# Side-chain replacements in a nanobody against inositol-1-monophosphatase

Target, bacterial inositol-1-monophosphatase: MAMNDLQLARSATREGASAVRRLFGHLTSVDYKGKVDPVTAADRESEERIRTLVSRERPGDAFLGEEEGGNLENAERTWIVDPLDGTVNFVHGVPHVAVSVALYEGGQPLVGVVLDVFRREEFHAITGGGAWLDDRRLAVSPTKSLDEAIVATGFPYDRRDRANEYAHTLGAVLARIQGLRRMGTASLDLTWIAAGRYDAYWELNLGPWDVAAGLLLVREAGGVVTNRNGDTSTPLDDHFIASNALVHTEWRSLIDASLAGPRVDSAS

Starting nanobody (both chains numbered sequentially): QLQLVESGGGLVQAGGSMRLSCAASRNVPLKYMGWHRQAPGKQRELVAKIIDSVTRYADSVKGRFTISRDNTKNTVYLQMNSLKVEDTAVYYCAAVEKNLDRMYWGQGTQVTVSS

Here is the predicted structure of the unmutated complex.
């Protein structure tokens, strides 16, 4: 029986998650082989399982993986894969990691799947079909004020060079929200907005594989993801500002102002 | 500690071409390689980057500069064509080591475009 695109994405994601789960916490044991560092082994095996299944079922489709390249600039169908989101969590044994698989065509999303490896929660969407956790339809939160918001973020790879800028934004956010979560897995941050668990999110300098599935999930759940100017985000954007839509104008304005405003060390 | 070594800078006439290269000192997985530049009196700005095979360019260099990567050598290149005086800057290589999620910078190479 031929799999449709969603069935293929879910099957591929499960293959990747199986590799990630098996290798978690055991990469320094007698089962670990070769000279490749532990997270690289998990990344490569997860990606290889995903790539093998996708290329067998869709030999004409392009593939963009974090470990092996592809070309998102093609107009044709492209699978965008993060075979292990949360690599620092994985290395440290923090069981908060995901596998993310999306299908895009002509720059537009068709399918998105994010699998929380250790909670075994499979989030999925097709364009126009809503966002789902397993068999349950998702909706963003009804929160109307930042004062009541749980907000997620991550600190990008340039954080050591721009720590004061990120601290300034964090301070502005902390003054306005109910709680902050910095869990280390961007695809789950977006996905949990779609699930109504978080109300808003910001992060900079992500790769397309981090966000491609999550963007679709948020939108299909009734949320929004924009850049600083309020334009709808693509996976190629540098700045991701997401919310339940209800708080988005206030949220985007706060983030944009804090990024453009005075830095903690600007007086020096 | 990962070191990035730039090469290829120097003096060039406006309208000319130049190729920069940057090699990582260890063969480790890199999720990002890119070029930034800092002109006198200005802030450092992104020129071009590769995240795996996805490239992005600053608007000021689109169509003139091409970034490419040799994954077997952990080396990134910047081909700069149709150079303008305003391209004069110190060009810095940057890379992110995947497992540490940490950004490293080269020491920079001067590019000077004379009119």
């Amino acid at each position: 029986m031929a799999m449709n695109d969603l069935q293929l994405a879910r099957s591929a994601t499960r293959e990747g998650a199986s590799a990630v789960r098996r290798l978690f916490g055991h990469l320094t044991s007698v089962d670990y082989k070769g000279k490749v560092d532990p997270v690289t082994a998990a990344d490569r095996e997860s990606e290889e399982r995903i790539r093998t299944l996708v290329s067998r079922e869709r030999p004409g489709d392009a593939f963009l993986g974090e470990e092996e390249g592809g070309n998102l600039e093609n107009a044709e169908r492209t699978w965008i894969v993060d075979p292990l989101d949360g690599t620092v969590n994985f290395v440290h044994g923090v069981p908060h990691v995901a596998v993310s698989v999306a299908l895009y065509e002509g720059g537009q999303p068709l399918v998105g799947v994010v699998l929380d490896v250790f909670r075994r929660e499979e989030f999925h969407a097709i364009t126009g079909g809503g966002a789902w956790l397993d068999d349950r339809r998702l909706a963003v939160s009804p929160t109307k004020s930042l004062d009541e918001a749980i907000v997620a973020t991550g600190f990008p790879y340039d954080r050591r060079d721009r720590a004061n800028e990120y601290a300034h934004t964090l301070g502005a956010v902390l003054a306005r929200i109910q709680g902050l979560r910095r869990m280390g897995t961007a695809s789950l941050d977006l996905t949990w907005i779609a699930a109504g668990r978080y109300d808003a999110y910001w992060e900079l300098n992500l790769g397309p594989w981090d966000v491609a599935a999550g963007l679709l999930l948020v939108r299909e759940a009734g949320g929004v993801v924009t850049n600083r100017n309020g334009d709808t985000s693509t996976p190629l954007d540098d700045h991701f500002i997401a919310s339940n839509a209800l708080v988005h104008t206030e949220w985007r304005s706060l983030i944009d102002a804090s990024l453009a405003g005075p830095r903690v060390d600007s007086a020096s | 500690q990962l070191q990035l070594v730039e090469s290829g800078g120097g003096l060039v006439q406006a309208g000319g071409s130049m190729r920069l290269s940057c090699a990582a000192s260890r063969n480790v997985p890199l999720k990002y390689m890119g070029w930034h530049r800092q002109a006198p009196g200005k802030q450092r700005e992104l020129v071009a980057k590769i995240i795996d095979s996805v490239t992005r360019y600053a608007d000021s260099v689109k169509g003139r500069f091409t970034i490419s990567r040799d994954n077997t050598k952990n080396t990134v290149y910047l081909q700069m064509n149709s150079l303008k005086v305003e391209d004069t800057a110190v060009y810095y290589c940057a890379a992110v080591e995947k497992n540490l999620d940490r950004m490293y910078w080269g020491q920079g190479t001067q590019v000077t475009v004379s009119s």

Every structure and binding outcome described here was computed rather than measured.

## Step 1: Aspartate 101 to threonine

Changing aspartate 101 to threonine in CDR3 decreased the binder's predicted affinity. Asp101 had rested against target Tyr157 and held target Arg159 through a salt bridge and a backbone hydrogen bond. The variant could not be placed reliably on the target, so the lost negative charge was only a plausible cause.

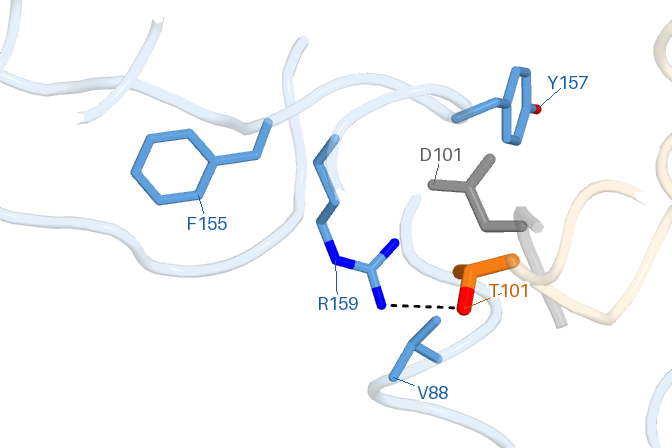
Aspartate 101 (gray) to threonine (orange), with target residues including Tyr157 and Arg159 in blue. Each close-up shows one of several predicted models, with close polar atoms joined by dashes; the discussion ignores those that don't recur across predictions.

## Step 2: Aspartate 52 to tyrosine

In the model, aspartate 52 to tyrosine seemed neutral for binding. Both side chains at this CDR2 position lay against target Glu66 and Trp209, so the ring found no new partner. The starting design remained the template, the best design so far.

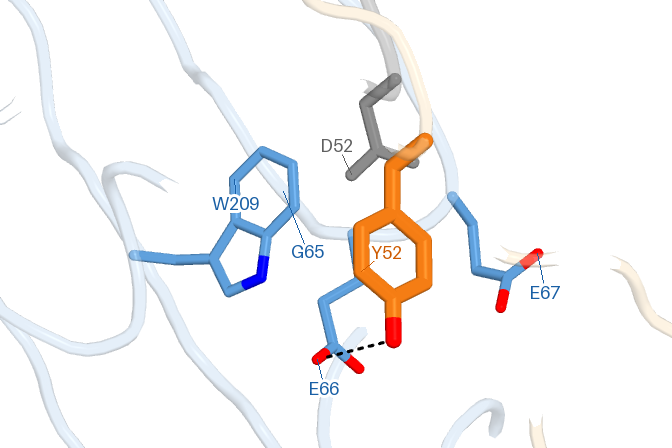
Aspartate 52 to tyrosine, with target Glu66 and Trp209.

## Step 3: Tyrosine 32 to methionine

The predicted affinity of the tyrosine 32 to methionine variant came out about even with the template. Methionine preserved this CDR1 position's contact with target Tyr157, suggesting that a flexible nonpolar chain could stand in for the ring. Binder Lys49 gained hydrogen bonds to target Tyr157 and Asn205 without net benefit, and Tyr32 stayed.

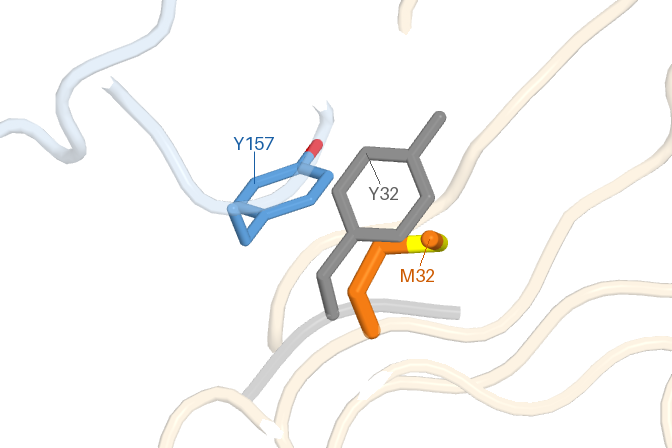
Tyrosine 32 to methionine, with target Tyr157.

## Step 4: Methionine 103 to glutamine

With methionine 103 changed to glutamine, computed affinity was retained. This CDR3 residue exchanged packing against target Tyr157 and Asp158 for a hydrogen bond to target Asp161. The gain and loss may have cancelled, and the replacement was not kept.

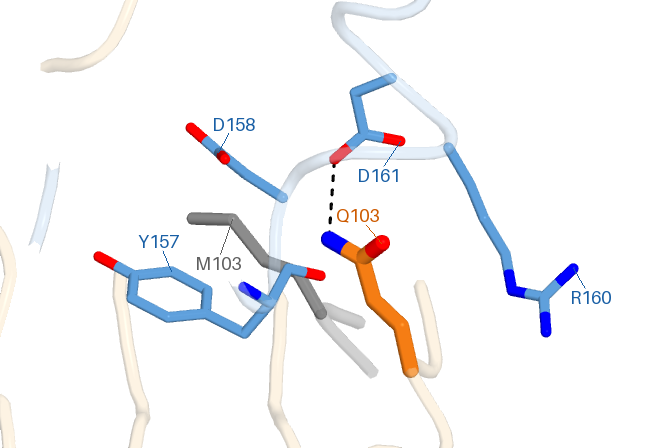
Methionine 103 to glutamine, with target Tyr157, Asp158 and Asp161.

## Step 5: Aspartate 101 to glutamine

According to the model, aspartate 101 to glutamine probably lowered affinity. As with threonine, no dependable binding geometry emerged. Both replacements were polar but uncharged, consistent with a need for aspartate's charge or shape beside target Arg159. Asp101 stayed.

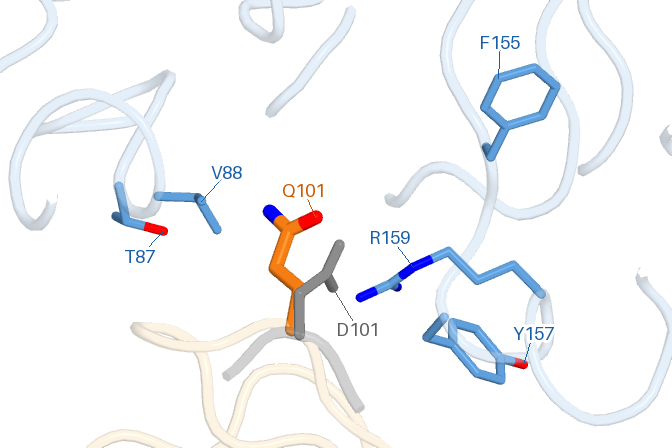
Aspartate 101 to glutamine, with target Val88, Tyr157 and Arg159.

## Step 6: Isoleucine 51 to methionine

Changing isoleucine 51 to methionine in CDR2 increased predicted affinity. Both residues touched target Gly207 and Trp209, so the contacts alone did not explain the gain. The longer, unbranched chain may have fitted the tryptophan ring more closely. This variant became the template.

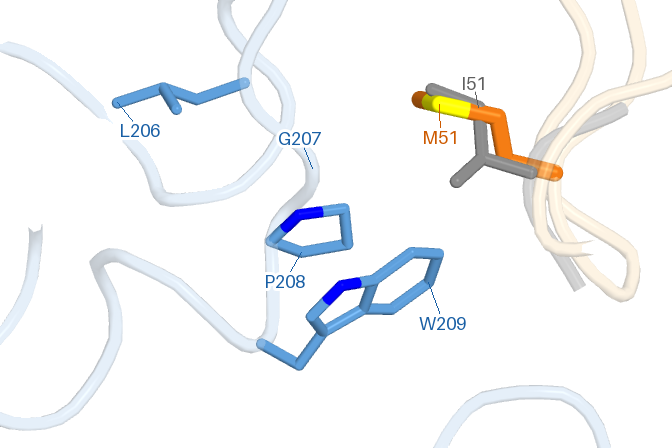
Isoleucine 51 to methionine, with target Gly207 and Trp209.

## Step 7: Arginine 102 to tyrosine

Arginine 102 to tyrosine seemed to help modelled binding. In the template, this CDR3 arginine had no lasting contact, although in the starting design it had sat near the like-charged target Arg160. Tyrosine settled against Arg160, probably because its ring offered a surface without repulsion. Binder Lys31 also gained contact with target Tyr157. Tyr102 was carried forward.

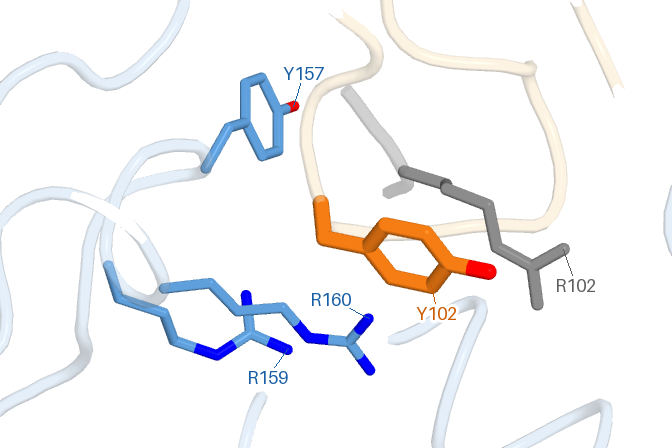
Arginine 102 to tyrosine, with target Tyr157, Arg159 and Arg160.

## Step 8: Valine 54 to asparagine

The valine 54 to asparagine variant came out behind the template in predicted affinity. Val54 in CDR2 had nestled against target Leu64 and Trp209, whereas asparagine only grazed target Gly70. A polar amide apparently suited this hydrophobic patch poorly, and valine was kept.

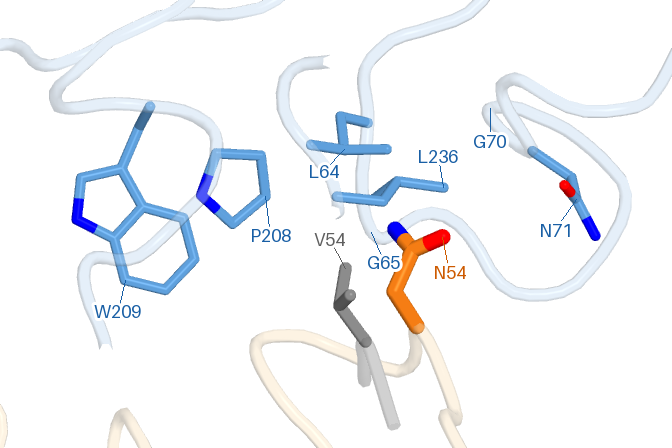
Valine 54 to asparagine, with target Leu64, Gly70 and Trp209.

## Step 9: Lysine 49 to glutamine

With lysine 49 changed to glutamine, computed affinity improved over the template. This CDR2 position gave up a salt bridge with target Asp238 for a hydrogen bond to target Asn205. Binder Arg56 also gained hydrogen bonds to Asn205 and the backbone of target Asp237, while binder Val54 reached target Pro208. That network seemingly outweighed the charge pair, and Gln49 joined the template.

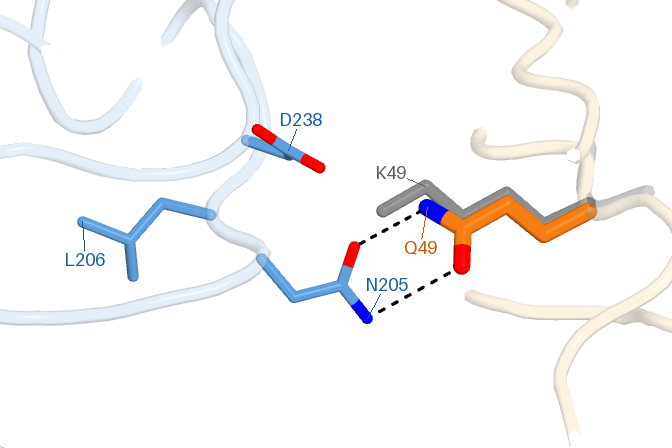
Lysine 49 to glutamine, with target Asn205 and Asp238.

## Step 10: Methionine 51 to valine

The model indicated that methionine 51 to valine probably lowered affinity by a large margin. Met51 had touched target Leu206 and Trp209, but valine reached only Trp209. Binder Gln49 and Arg56 also lost their hydrogen bonds to target Asn205, suggesting that the longer side chain supported the neighboring polar contacts. Met51 stayed.

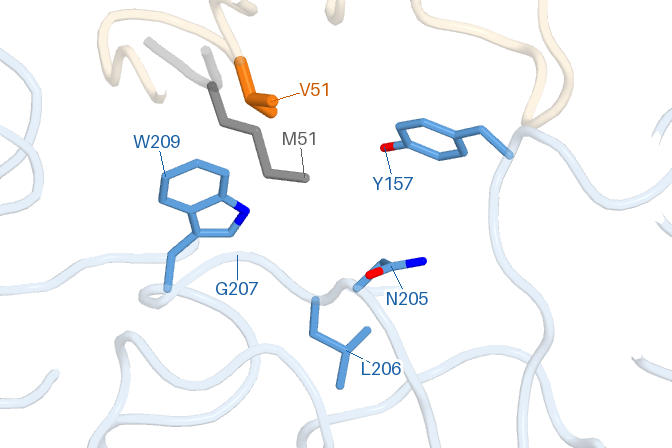
Methionine 51 to valine, with target Asn205, Leu206 and Trp209.

## Step 11: Methionine 103 to arginine

Changing methionine 103 to arginine sharply decreased predicted affinity. Arginine kept methionine's backbone hydrogen bond with target Tyr157 and its packing against Tyr157 and Asp158, and added salt bridges to target Asp161 and Asp265. However, the binder shifted, separating its Lys31, Gln49 and Val54 from target Tyr157, Asn205 and Pro208, respectively. The new charge pairs may have come at the expense of the wider fit, and the replacement was dropped.

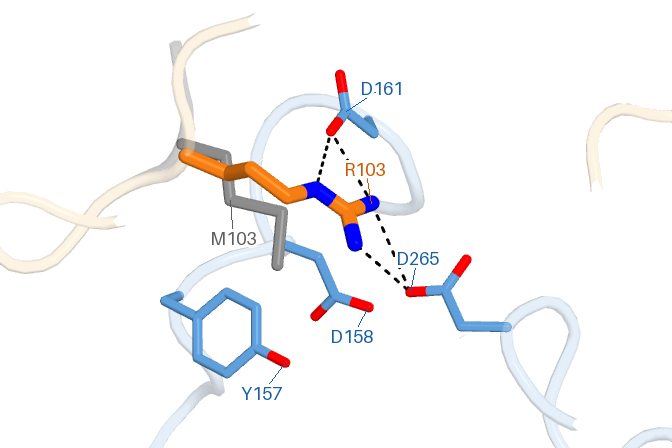
Methionine 103 to arginine, with target Tyr157, Asp158, Asp161 and Asp265.

## Step 12: Tyrosine 32 to phenylalanine

Tyrosine 32 to phenylalanine seemed to hurt modelled binding severely. The ring still met target Tyr157, but binder Gln49, Asp52 and Val54 lost their respective contacts with target Asn205, Trp209 and Pro208. Methionine, which also lacks a hydroxyl, had been tolerated on the earlier template, so any need for that group may have depended on the surrounding residues. The direct contacts left the loss unexplained, and Tyr32 stayed.

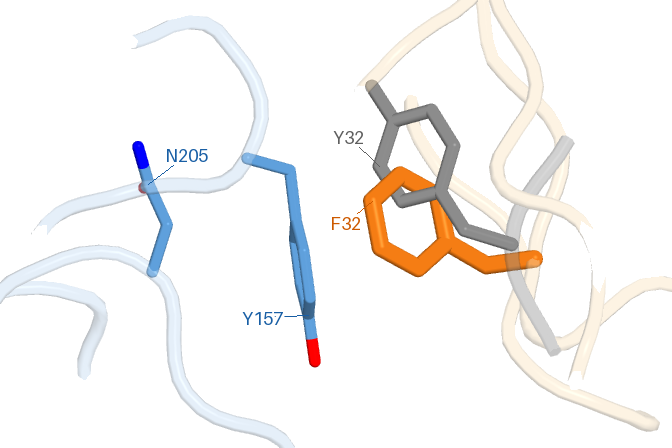
Tyrosine 32 to phenylalanine, with target Tyr157 and Asn205.

## Step 13: Aspartate 52 to glycine

The aspartate 52 to glycine variant came out ahead of the template in predicted affinity. Asp52 had leaned on target Gly65 and Trp209. Glycine instead formed a backbone-to-backbone hydrogen bond with target Glu66, which also gained a salt bridge from binder Lys98. Since tyrosine had removed the same charge without benefit, glycine's small size or flexibility probably mattered. Gly52 was carried forward.

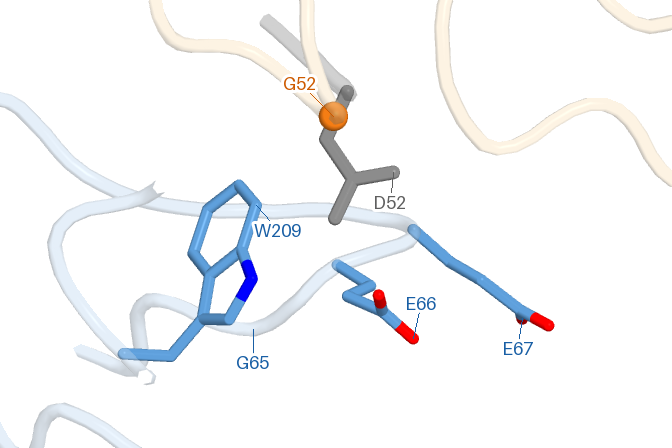
Aspartate 52 to glycine, with target Gly65, Glu66 and Trp209.

## Step 14: Lysine 98 to tyrosine

With lysine 98 changed to tyrosine, computed affinity diminished. This CDR3 lysine had formed salt bridges with target Asp43 and Glu66. Tyrosine touched both but could not complement their negative charges, the likely reason for the loss. Lys98 was kept.

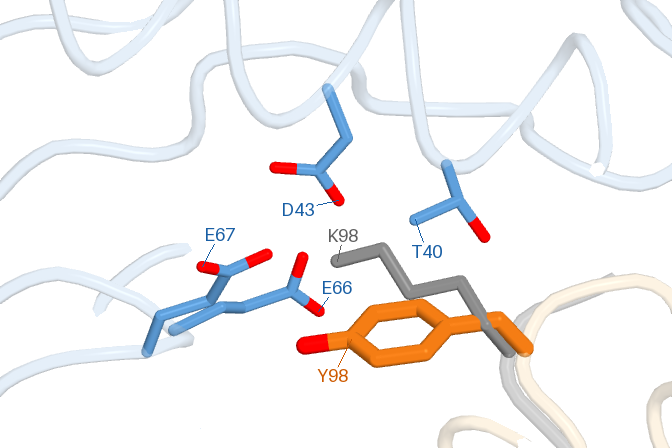
Lysine 98 to tyrosine, with target Asp43 and Glu66.

## Step 15: Methionine 103 to glutamine on the updated template

According to the model, methionine 103 to glutamine probably lowered affinity this time. Glutamine kept the backbone hydrogen bond and packing with target Tyr157 but lost target Asp158. The binder shifted, and its Gln49 bonded to target Tyr157 in place of Asn205. A replacement tolerated in step 4 thus appeared to disturb contacts acquired since then. Met103 stayed.

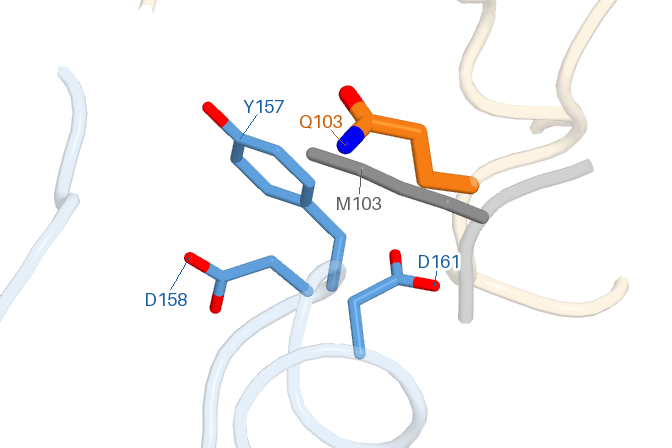
Methionine 103 to glutamine, with target Tyr157, Asp158 and Asp161.

## Step 16: Methionine 51 to asparagine

Changing methionine 51 to asparagine decreased predicted affinity. Methionine had packed against target Trp209, while asparagine only brushed that residue and its surroundings. As with valine, binder Gln49 and Arg56 lost their hydrogen bonds to target Asn205, again suggesting a preference for a long nonpolar chain. The replacement was dropped.

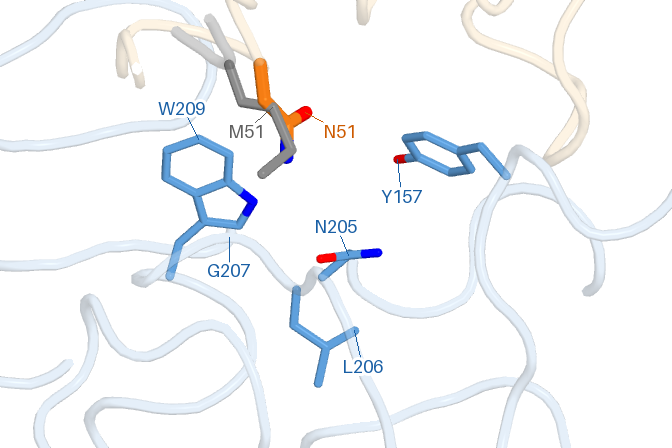
Methionine 51 to asparagine, with target Asn205, Leu206 and Trp209.

## The resulting design

The best design was the template from step 13. It combined isoleucine 51 to methionine, arginine 102 to tyrosine, lysine 49 to glutamine and aspartate 52 to glycine. It ranked far above the start in predicted binding, and its interface was modelled with confidence.

Its sequence: QLQLVESGGGLVQAGGSMRLSCAASRNVPLKYMGWHRQAPGKQRELVAQIMGSVTRYADSVKGRFTISRDNTKNTVYLQMNSLKVEDTAVYYCAAVEKNLDYMYWGQGTQVTVSS

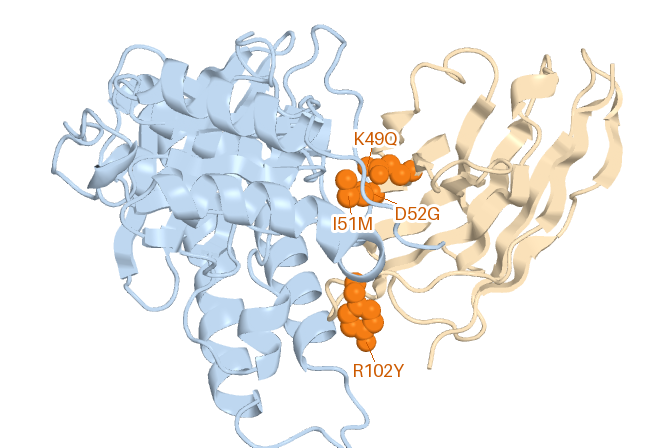
The whole final complex, with the target pale blue, the binder pale orange and the side chains that differ from the start as orange spheres.

## What the predictions favored

In CDR2, the predictions favored nonpolar side chains around target Trp209: a long methionine at binder position 51, and a valine at 54 that also reached target Leu64 and Pro208. Beside them, binder Gln49 and Arg56 supplied hydrogen bonds to target Asn205, and glycine at 52 paired with the backbone of target Glu66.

In CDR3, they favored a positive residue at 98 facing target Asp43 and Glu66, aspartate at 101 beside target Arg159, and an uncharged ring at 102 against target Arg160. Binder Met103, together with Tyr32 of CDR1, covered target Tyr157.

The changes to avoid were short or polar residues at binder position 51, a polar residue at 54, and loss of charge at 98 or 101. Once the bonds to target Asn205 had formed, the predictions also disfavored phenylalanine at 32 and glutamine or arginine at 103, even when a replacement added salt bridges.